Side chains and binding: a nanobody against a DUF3293 protein

The target, a DUF3293 domain-containing protein from a Verrucomicrobiaceae bacterium: MSHSDFQRMAGAYSKARFKDVILPAGELPDSFAVVTAWNPDGNVLSPEENELHGRDLSERLNTLGLVHFPVTGYDPASPHGEPGFGISCDSGTAISLGKEFSQIAIFVIRSGMVHLVSCGDGRDFVELRPWSEMCD

The starting binder, a 119-residue nanobody: QVQLVESGGGLVQAGGSLRLSCTASGRLSSSYYMAWFRQAPGKEREFLATVSGSDGSTYYMDSVKGRFTISRDKGKNTVYLQMDSLKPEDTAVYYCTAFRLLSPGAAYWGQGTQVTVSS

Structure prediction before any mutation:
């Protein structure tokens, strides 16, 4: 999917929501990324398989010493979500983590604005909506 | 593995109507959206509309809103694009795709069907 495809679909992707956020300090970081290990390469797996991938990501984040907190991305049109993490890191690190866990795209939040970012070439940085409007 | 197959393209006079179909030849999770894109000669591919496989909610680009209607057959892996009030500018190859909201770019793509609108 090309950069212009991402740009033209921003309205559709803005329907994504976030839930189950647990902030250790009670405050949202000014800059963070949301990364999941669920459904690598976009392939829908069993919850049991996905939970193993999620544990691998958590262990990876701990090994890297990255501050992180739970976040679940979900589609309000669907009964299912993808548990993941909000991660305090730069966009380059977040993209690398997304690639490592075979994610096609990740979310990057800067100054309260959610962006969709492709893990393929990292150049598809599409502005969606304010985090406050996408988070339960 | 899922394959998407479009059908229903053809030649139509301006002001006319055409209905495109796209059928998935495999199991497609209800978490997938099905969508239509088009590409006119010499232009970049253009997103048109999408429909949720879960609750059937739709989203349309302004360029086709009111003229095109996306729908799905609830018992089947088929999506439709009803195109009314067709204009020569709608001449393009129309592509069906499937994607998940949280895994953008993880799309299955059809081979496309030609729509030609004569003036």
């Amino acid at each position: 999917m090309s950069h212009s495809d991402f740009q033209r679909m921003a309205g559709a992707y803005s329907k994504a929501r976030f839930k189950d956020v647990i902030l250790p300090a009670g405050e949202l970081p000014d800059s963070f990324a949301v990364v999941t290990a669920w459904n690598p390469d976009g392939n829908v797996l069993s919850p049991e398989e996905n939970e193993l991938h999620g544990r691998d990501l958590s262990e990876r984040l701990n090994t890297l010493g990255l501050v992180h907190f739970p976040v679940t991305g979900y589609d309000p049109a669907s009964p299912h979500g993808e548990p993941g993490f909000g991660i305090s890191c730069d966009s380059g690190t977040a993209i690398s983590l997304g690639k490592e866990f075979s994610q096609i795209a990740i979310f990057v939040i800067r100054s309260g604005m959610v962006h969709l970012v492709s893990c393929g070439d990292g150049r598809d940085f599409v502005e969606l909506r304010p985090w406050s409007e996408m988070c339960d | 593995q899922v394959q998407l197959v479009e059908s229903g393209g053809g030649l139509v006079q301006a002001g006319g109507s055409l209905r495109l179909s796209c059928t998935a030849s495999g199991r497609l999770s209800s978490s997938y959206y099905m969508a239509w894109f088009r590409q006119a000669p010499g232009k970049e591919r253009e997103f048109l509309a999408t429909v949720s496989g879960s609750d059937g909610s739709t989203y349309y680009m302004d360029s086709v809103k009111g003229r095109f209607t996306i729908s799905r057959d609830k018992g089947k892996n088929t999506v439709y694009l009803q195109m009314d009030s067709l204009k020569p500018e709608d001449t393009a190859v129309y592509y069906c795709t499937a994607f998940r909201l949280l895994s953008p770019g993880a799309a299955y793509w059809g081979q496309g069907t030609q729509v030609t609108v004569s003036s």

Residues are numbered sequentially along each chain, not by an antibody scheme. The site combines a helical stretch of the target, including Met9 and Tyr13, with neighboring strands and loops. The binder's CDR3 loop sets Phe99, Leu101 and Pro104 around target Tyr13, while its Arg100 pairs with target Glu82. CDR1 hydrogen-bonds to target Gly42 and Asp75, CDR2 reaches target Ala77 and Ser78, and the framework leans on the helical stretch.

All structures and binding effects here are computed, not measured, and may be mistaken. Each mutant is built from the best design so far, initially the starting binder, and compared with it.

Q: In which direction do Leu101 to Tyr and Tyr108 to Leu shift affinity?

A: Sharply downward, by prediction. Leu101 nestles among target Tyr13, Lys15, Ala16 and Asp75, whereas Tyr108 only grazes target Asn43. A phenol ring may be too bulky for leucine's place, but the mutant cannot be reliably positioned, so this is conjecture.

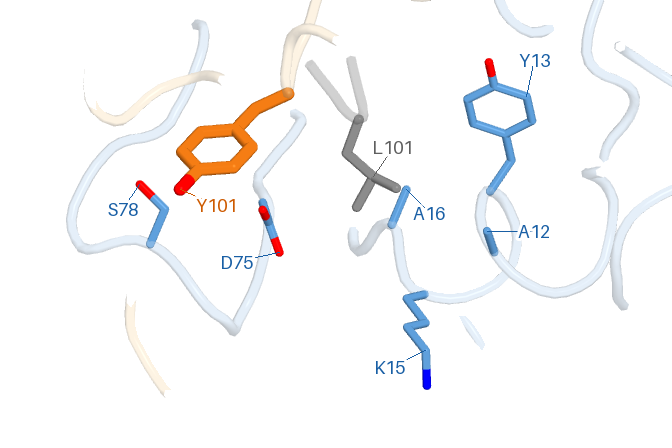
Leu101 to Tyr, overlaid on the earlier pose near target Tyr13, Lys15 and Asp75, with the old side chain gray, the new one orange and target residues blue. Each close-up shows one of several predicted models, with close polar atoms joined by dashes; a bond that most other predictions lack is treated as absent in the text.

Q: Would Leu102 to Phe with Gly105 to Arg make a stronger or a weaker candidate?

A: Much weaker, the prediction suggests, with no dependable binding arrangement. Leu102 rests on target Gly73, Tyr74 and Glu82. Gly105 skims target Met1, Phe6, Tyr13 and Ile104, largely nonpolar surroundings that probably suit a long, charged arginine poorly.

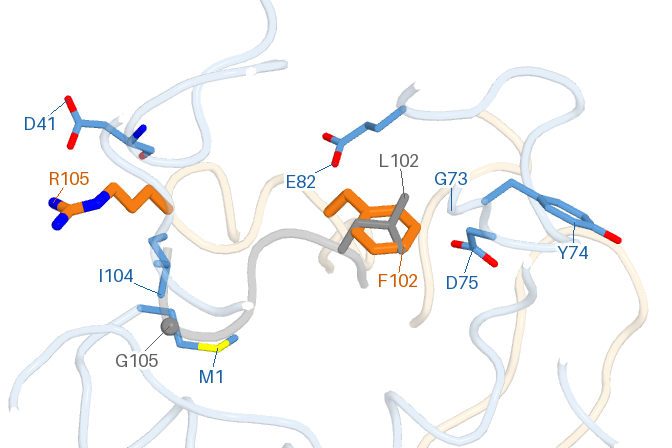
Leu102 to Phe and Gly105 to Arg, with target Met1, Tyr74, Glu82 and Ile104.

Q: Suppose Arg100 to Ile and Leu102 to Phe are swapped in. Is that an upgrade?

A: No, a predicted downgrade. Position 100 gives up its salt bridge to target Glu82 and its contact with target Val44, meeting target His80 instead. Phe102 keeps leucine's partners and adds target Tyr13 and Ala16. However, the binder shifts, and although it makes some new contacts, its Phe37 and Phe47 leave target Met9. The losses apparently outweigh the gains.

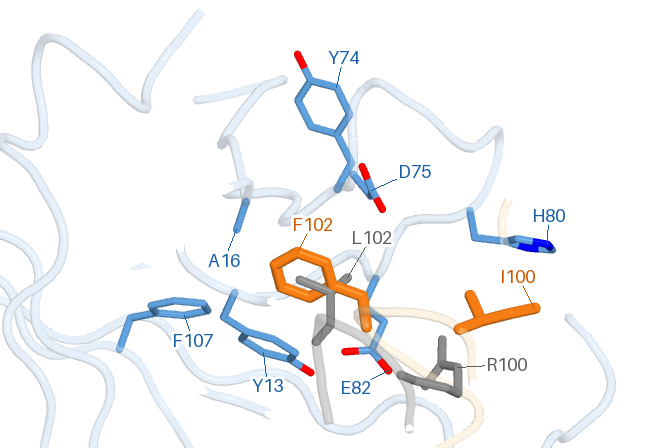
Arg100 to Ile and Leu102 to Phe, with target Tyr13, His80 and Glu82.

Q: Which better describes Leu102 to Lys with Pro104 to Asn: a stronger binder or a weaker one?

A: A far weaker one, as modelled, and its placement is uncertain. Pro104 lies against target Tyr13, Ala105 and Leu116. Both substitutions put polar groups where hydrocarbon was packed, and removing such groups from water is likely costly.

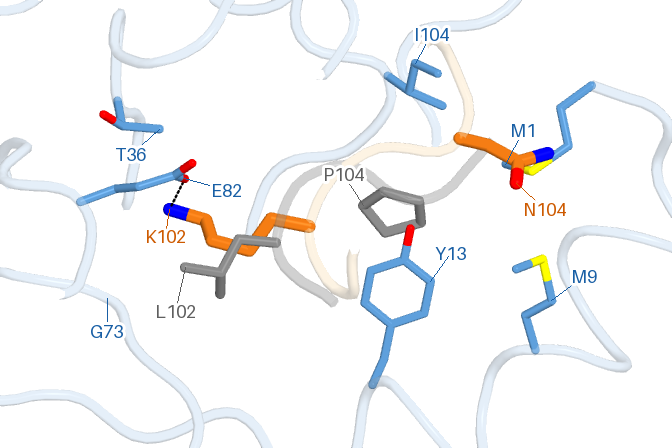
Leu102 to Lys and Pro104 to Asn, with target Tyr13, Gly73 and Glu82.

Q: Which way does affinity move with Phe99 to Gly and Leu101 to Phe?

A: It is expected to drop steeply. Glycine removes the ring that covers target Met9 and Tyr13 and may loosen the loop, while position 101 grows bulkier. No trustworthy structure emerges to show which matters more.

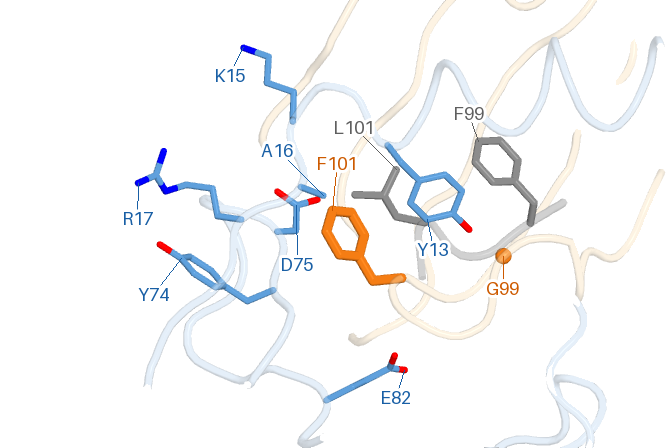
Phe99 to Gly and Leu101 to Phe, with target Tyr13, Lys15 and Ala16.

Q: Is a mutant with Ser29 to Asn and Arg100 to Trp a stronger or a weaker candidate?

A: Weaker, by prediction. Asn29 sits more firmly on target Val44 than serine does, and Trp100 still touches target Val44 and Glu82. Neutral tryptophan cannot form arginine's salt bridge, though, and the added packing seems not to compensate.

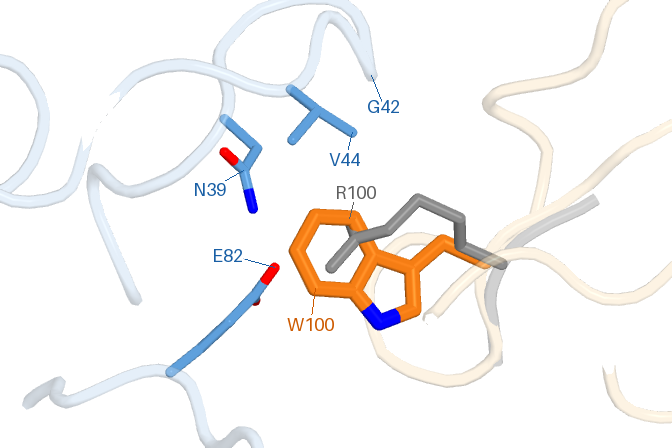
Arg100 to Trp, with target Asn39, Gly42, Val44 and Glu82.

Q: Would swapping in Ser57 to Thr and Pro104 to Thr upgrade binding?

A: No, it is a large computed downgrade, leaving the binder's position unresolved. Ser57 only brushes target Ala77, so suspicion falls on Pro104, whose ring both restrains the backbone and fits a nonpolar patch.

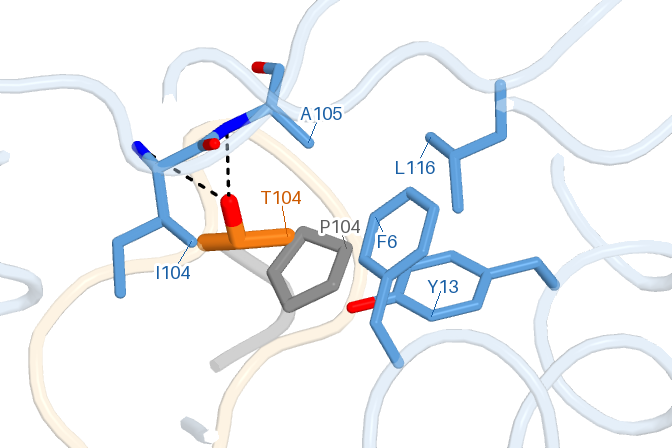
Pro104 to Thr, with target Tyr13, Ala105 and Leu116.

Q: Is Ser54 to Thr with Gly105 to Leu better described as a stronger binder or a weaker one?

A: A much weaker one is predicted, without a credible complex. Ser54 hydrogen-bonds to the backbone of target Ala77, as threonine in principle could. Leucine at 105 is nonpolar like its surroundings, so any trouble there may come from size.

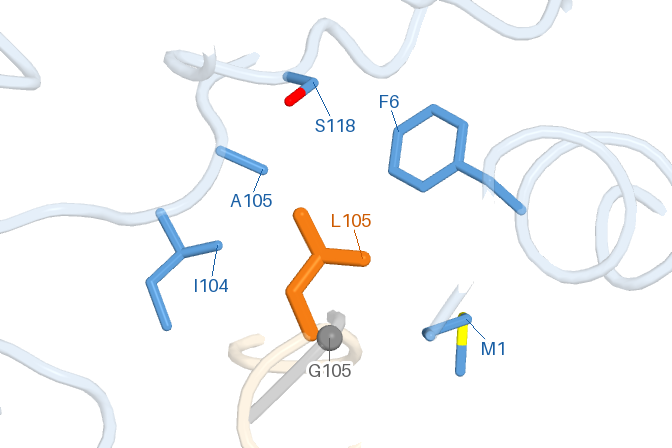
Gly105 to Leu, with target Met1, Phe6 and Ile104.

Q: Where do Ser54 to Asp and Leu101 to Tyr send affinity?

A: Far downward, as computed. Aspartate replaces the hydroxyl at 54 with a charge, and tyrosine may again crowd the space between target Tyr13 and Asp75. The modelled complex is too uncertain to confirm either explanation.

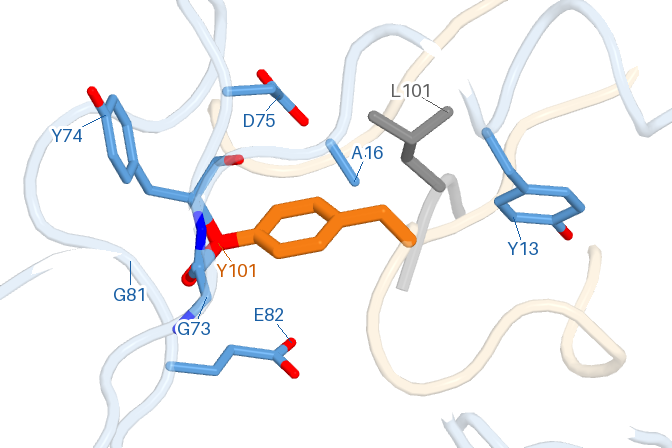
Leu101 to Tyr, with target Tyr13, Ala16 and Asp75.

Q: Would Tyr32 to Ser with Tyr59 to Thr give a stronger or a weaker candidate?

A: Far weaker, it seems from the prediction, with no settled pose. Tyr32 hydrogen-bonds to the backbone of target Gly42, and Tyr59 spreads over target Gly11, Ala12 and Lys15. The replacements keep a hydroxyl but probably lack tyrosine's reach and surface.

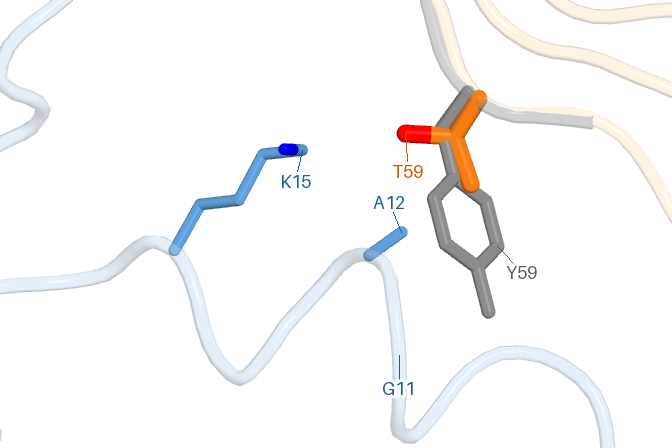
Tyr59 to Thr, overlaid on the earlier pose beside target Gly11, Ala12 and Lys15.

Q: Suppose the substitutions are Tyr59 to Val and Phe99 to Asn. Is that an upgrade?

A: No, a severe predicted downgrade, and the binder cannot be placed with confidence. Both original rings lie along the target's helical stretch, together spanning Met9 to Lys15. Smaller residues presumably leave that surface poorly covered.

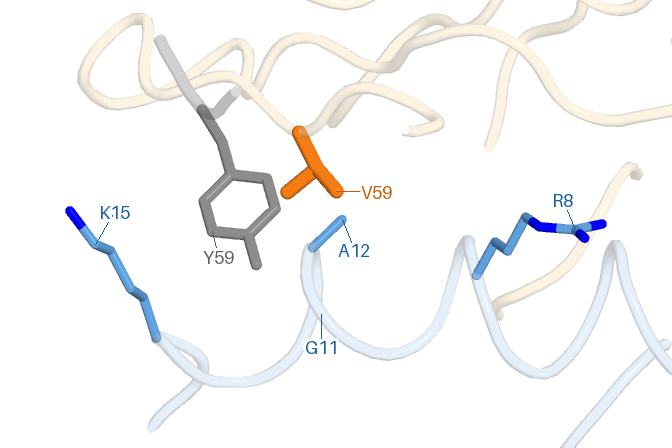
Tyr59 to Val, with target Arg8, Gly11, Ala12 and Lys15.

Q: Which fits Asp55 to Leu with Pro104 to Asp: stronger binder or weaker?

A: Much weaker, as modelled, with no reliable contacts to inspect. Asp55 touches target Ala77, but the likelier problem is losing proline and bringing a negative charge toward target Ala105 and Leu116.

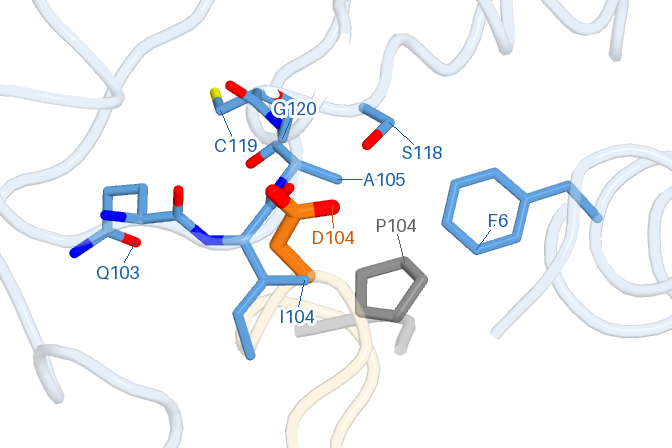
Pro104 to Asp, overlaid on the earlier pose near target Phe6, Ile104 and Ala105.

Q: In which direction do Ser52 to Asp and Gly105 to Ala shift affinity?

A: Steeply downward, by prediction, and the binding geometry becomes unclear. Neither original residue makes much contact, Ser52 merely grazing target Ala77. Position 105 may lack room for even a methyl group, or need backbone angles that favor glycine, although the new charge at 52 could also contribute.

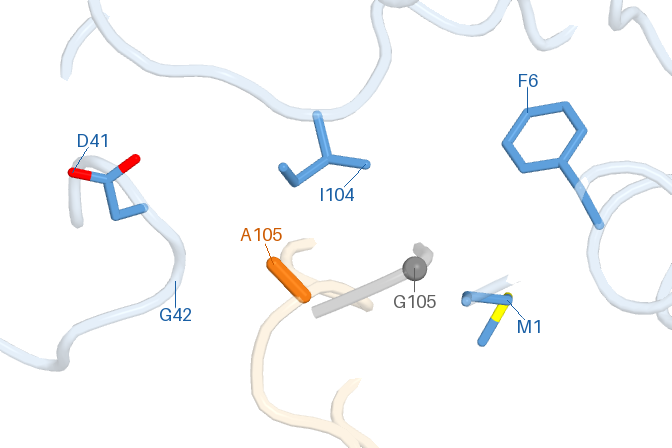
Gly105 to Ala, with target Met1, Phe6 and Ile104.

Q: Would Ser54 to Glu with Leu102 to Ile be a stronger or a weaker candidate?

A: Much stronger, the prediction indicates, and it becomes the best design so far. Glu54 loses serine's hydrogen bond but lies against target Ala77 and Ser78. Ile102 retains target Gly73, Tyr74 and Glu82 and adds Ala16. Elsewhere, binder Ser29 and Tyr32 settle onto target Val44, and binder Phe37 reaches target Met1. Isoleucine branches closer to the backbone than leucine and may fit more snugly at the same size, but neither substitution can be credited alone.

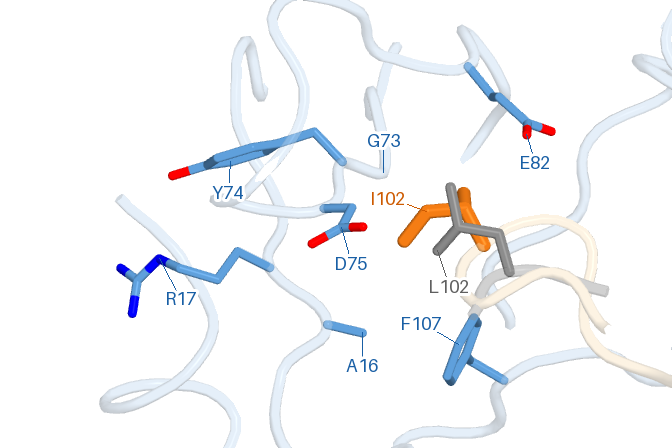
Leu102 to Ile, with target Ala16, Gly73, Tyr74 and Glu82.

Q: Suppose Leu101 to Trp and Ala107 to Thr are added to that design. Is that an upgrade?

A: No, a major computed downgrade, with no convincing pose. Tryptophan may overfill leucine's place beside target Tyr13 and Ala16, and threonine adds bulk where Ala107 meets target Gly42.

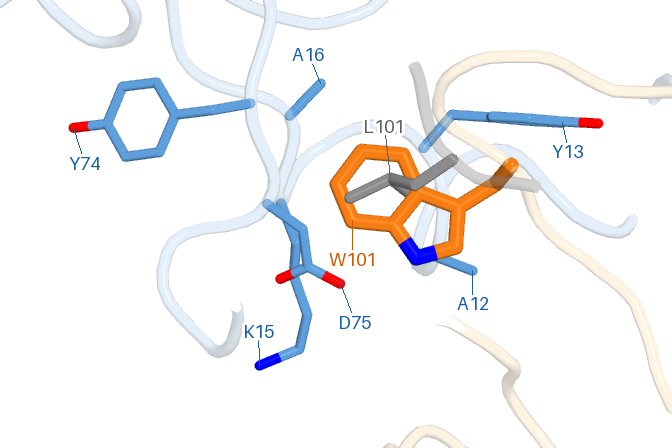
Leu101 to Trp, with target Tyr13, Lys15, Ala16 and Asp75.

Q: Which better describes Arg100 to Leu with Ala106 to Ile: stronger than the best design so far, or weaker?

A: A stronger predicted binder, so both substitutions are carried forward. Leu100 forfeits the salt bridge to target Glu82, but keeps a backbone hydrogen bond to target Tyr13 and contacts with target Gly42 and Val44, adding Asn39. Ile106 touches target Met1, as alanine does at this stage, and extends to target Met9.

Binder Phe37 and Phe99 lose target Met1, while binder Phe47 gains target Ala12, binder Trp109 meets target Asp5, and binder Ser103 hydrogen-bonds to the backbone of target Trp38. The salt bridge thus appears dispensable when enough else improves, though each substitution's share is unknown.

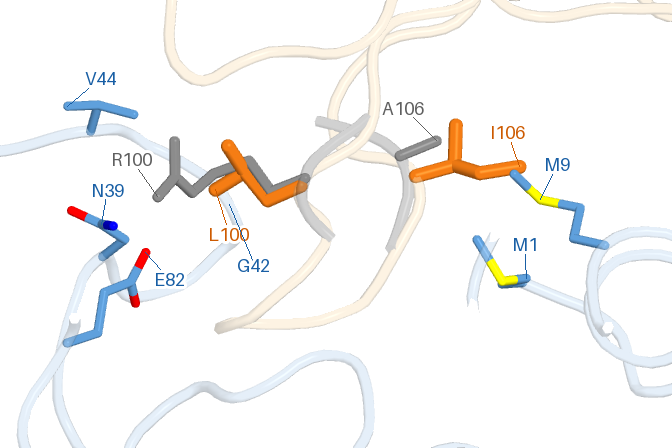
Arg100 to Leu and Ala106 to Ile, with target Met1, Met9, Asn39 and Val44.

Q: Which way do Leu100 to Pro and Ile106 to Pro move affinity?

A: It is expected to fall sharply, and no clear pose remains. The mutant loses the side chains that reach target Val44 and Met9. Proline also restricts the backbone and lacks an amide hydrogen, so two more may distort CDR3.

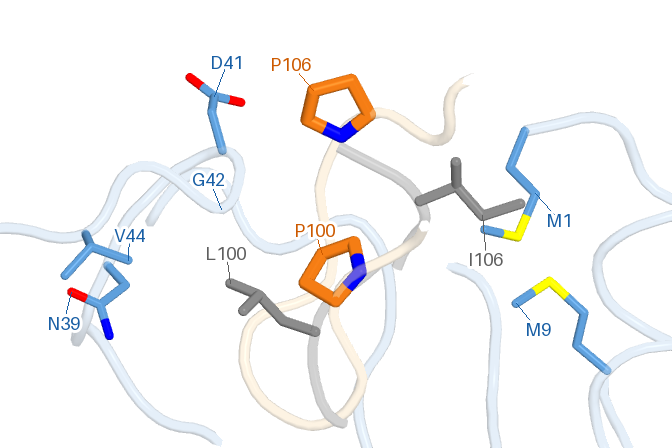
Leu100 to Pro and Ile106 to Pro, with target Met1, Met9, Gly42 and Val44.

Q: Would Glu54 to Asp with Leu101 to Phe make a stronger or a weaker candidate?

A: Far weaker, as computed. Asp54 hydrogen-bonds to target Ser78 but lets go of target Ala77. Phe101 keeps leucine's partners and adds target Ala12, yet binder Phe47 and Tyr59 lose that same alanine, and binder Ile102 loses target Ala16. The ring may gain its contact at its neighbors' expense.

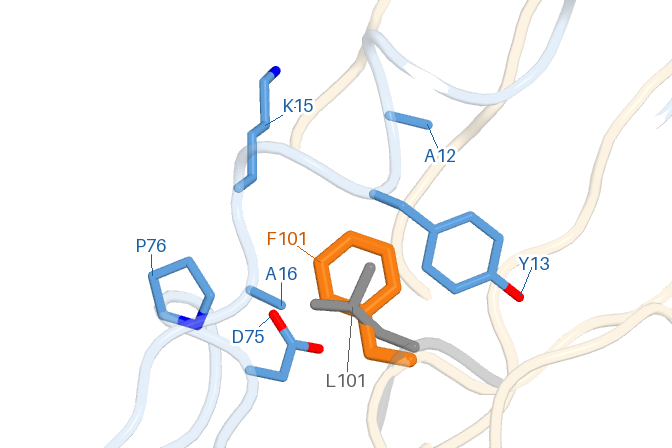
Leu101 to Phe, with target Ala12, Tyr13, Ala16 and Asp75.

The best design overall carries Ser54 to Glu, Arg100 to Leu, Leu102 to Ile and Ala106 to Ile. It is predicted to bind far better than the start, through a confidently modelled interface.

Its sequence: QVQLVESGGGLVQAGGSLRLSCTASGRLSSSYYMAWFRQAPGKEREFLATVSGEDGSTYYMDSVKGRFTISRDKGKNTVYLQMDSLKPEDTAVYYCTAFLLISPGIAYWGQGTQVTVSS

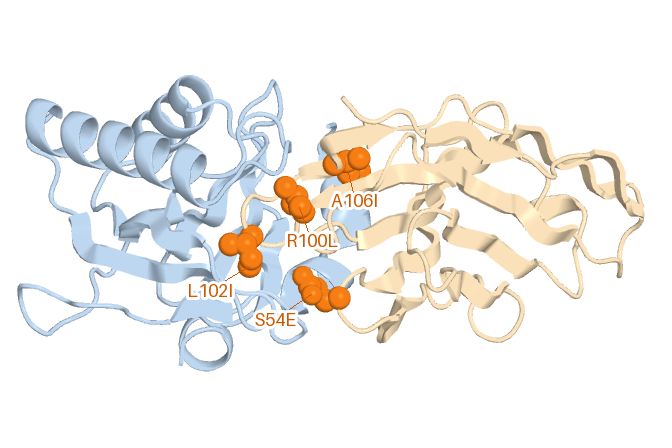
The whole final complex, with the target pale blue, the binder pale orange and side chains that differ from the start as orange spheres.

For this target, the predictions favor a largely nonpolar CDR3 fitted around target Tyr13: an aromatic Phe99, medium aliphatic side chains at 100, 101 and 102, the compact Pro104 and Gly105, and Ile106 against target Met1 and Met9. Around that core, they favor binder Tyr32 near target Gly42, binder Tyr59 on the helical stretch and binder Glu54 along target Ala77 and Ser78. The framework, never varied, supplies Phe37 and Phe47 against target Met9, plus salt bridges to target Asp5 and Arg8.

Because the substitutions come in pairs, lessons about single positions remain inferences. The most consistent are to avoid aromatic rings at 101, polar replacements for Pro104 and added bulk at 105. The predictions also disfavor shrinking the aromatic residues at 32, 59 and 99, or putting prolines at 100 and 106. They favor side chains that extend the packing while letting their neighbors stay seated on the target.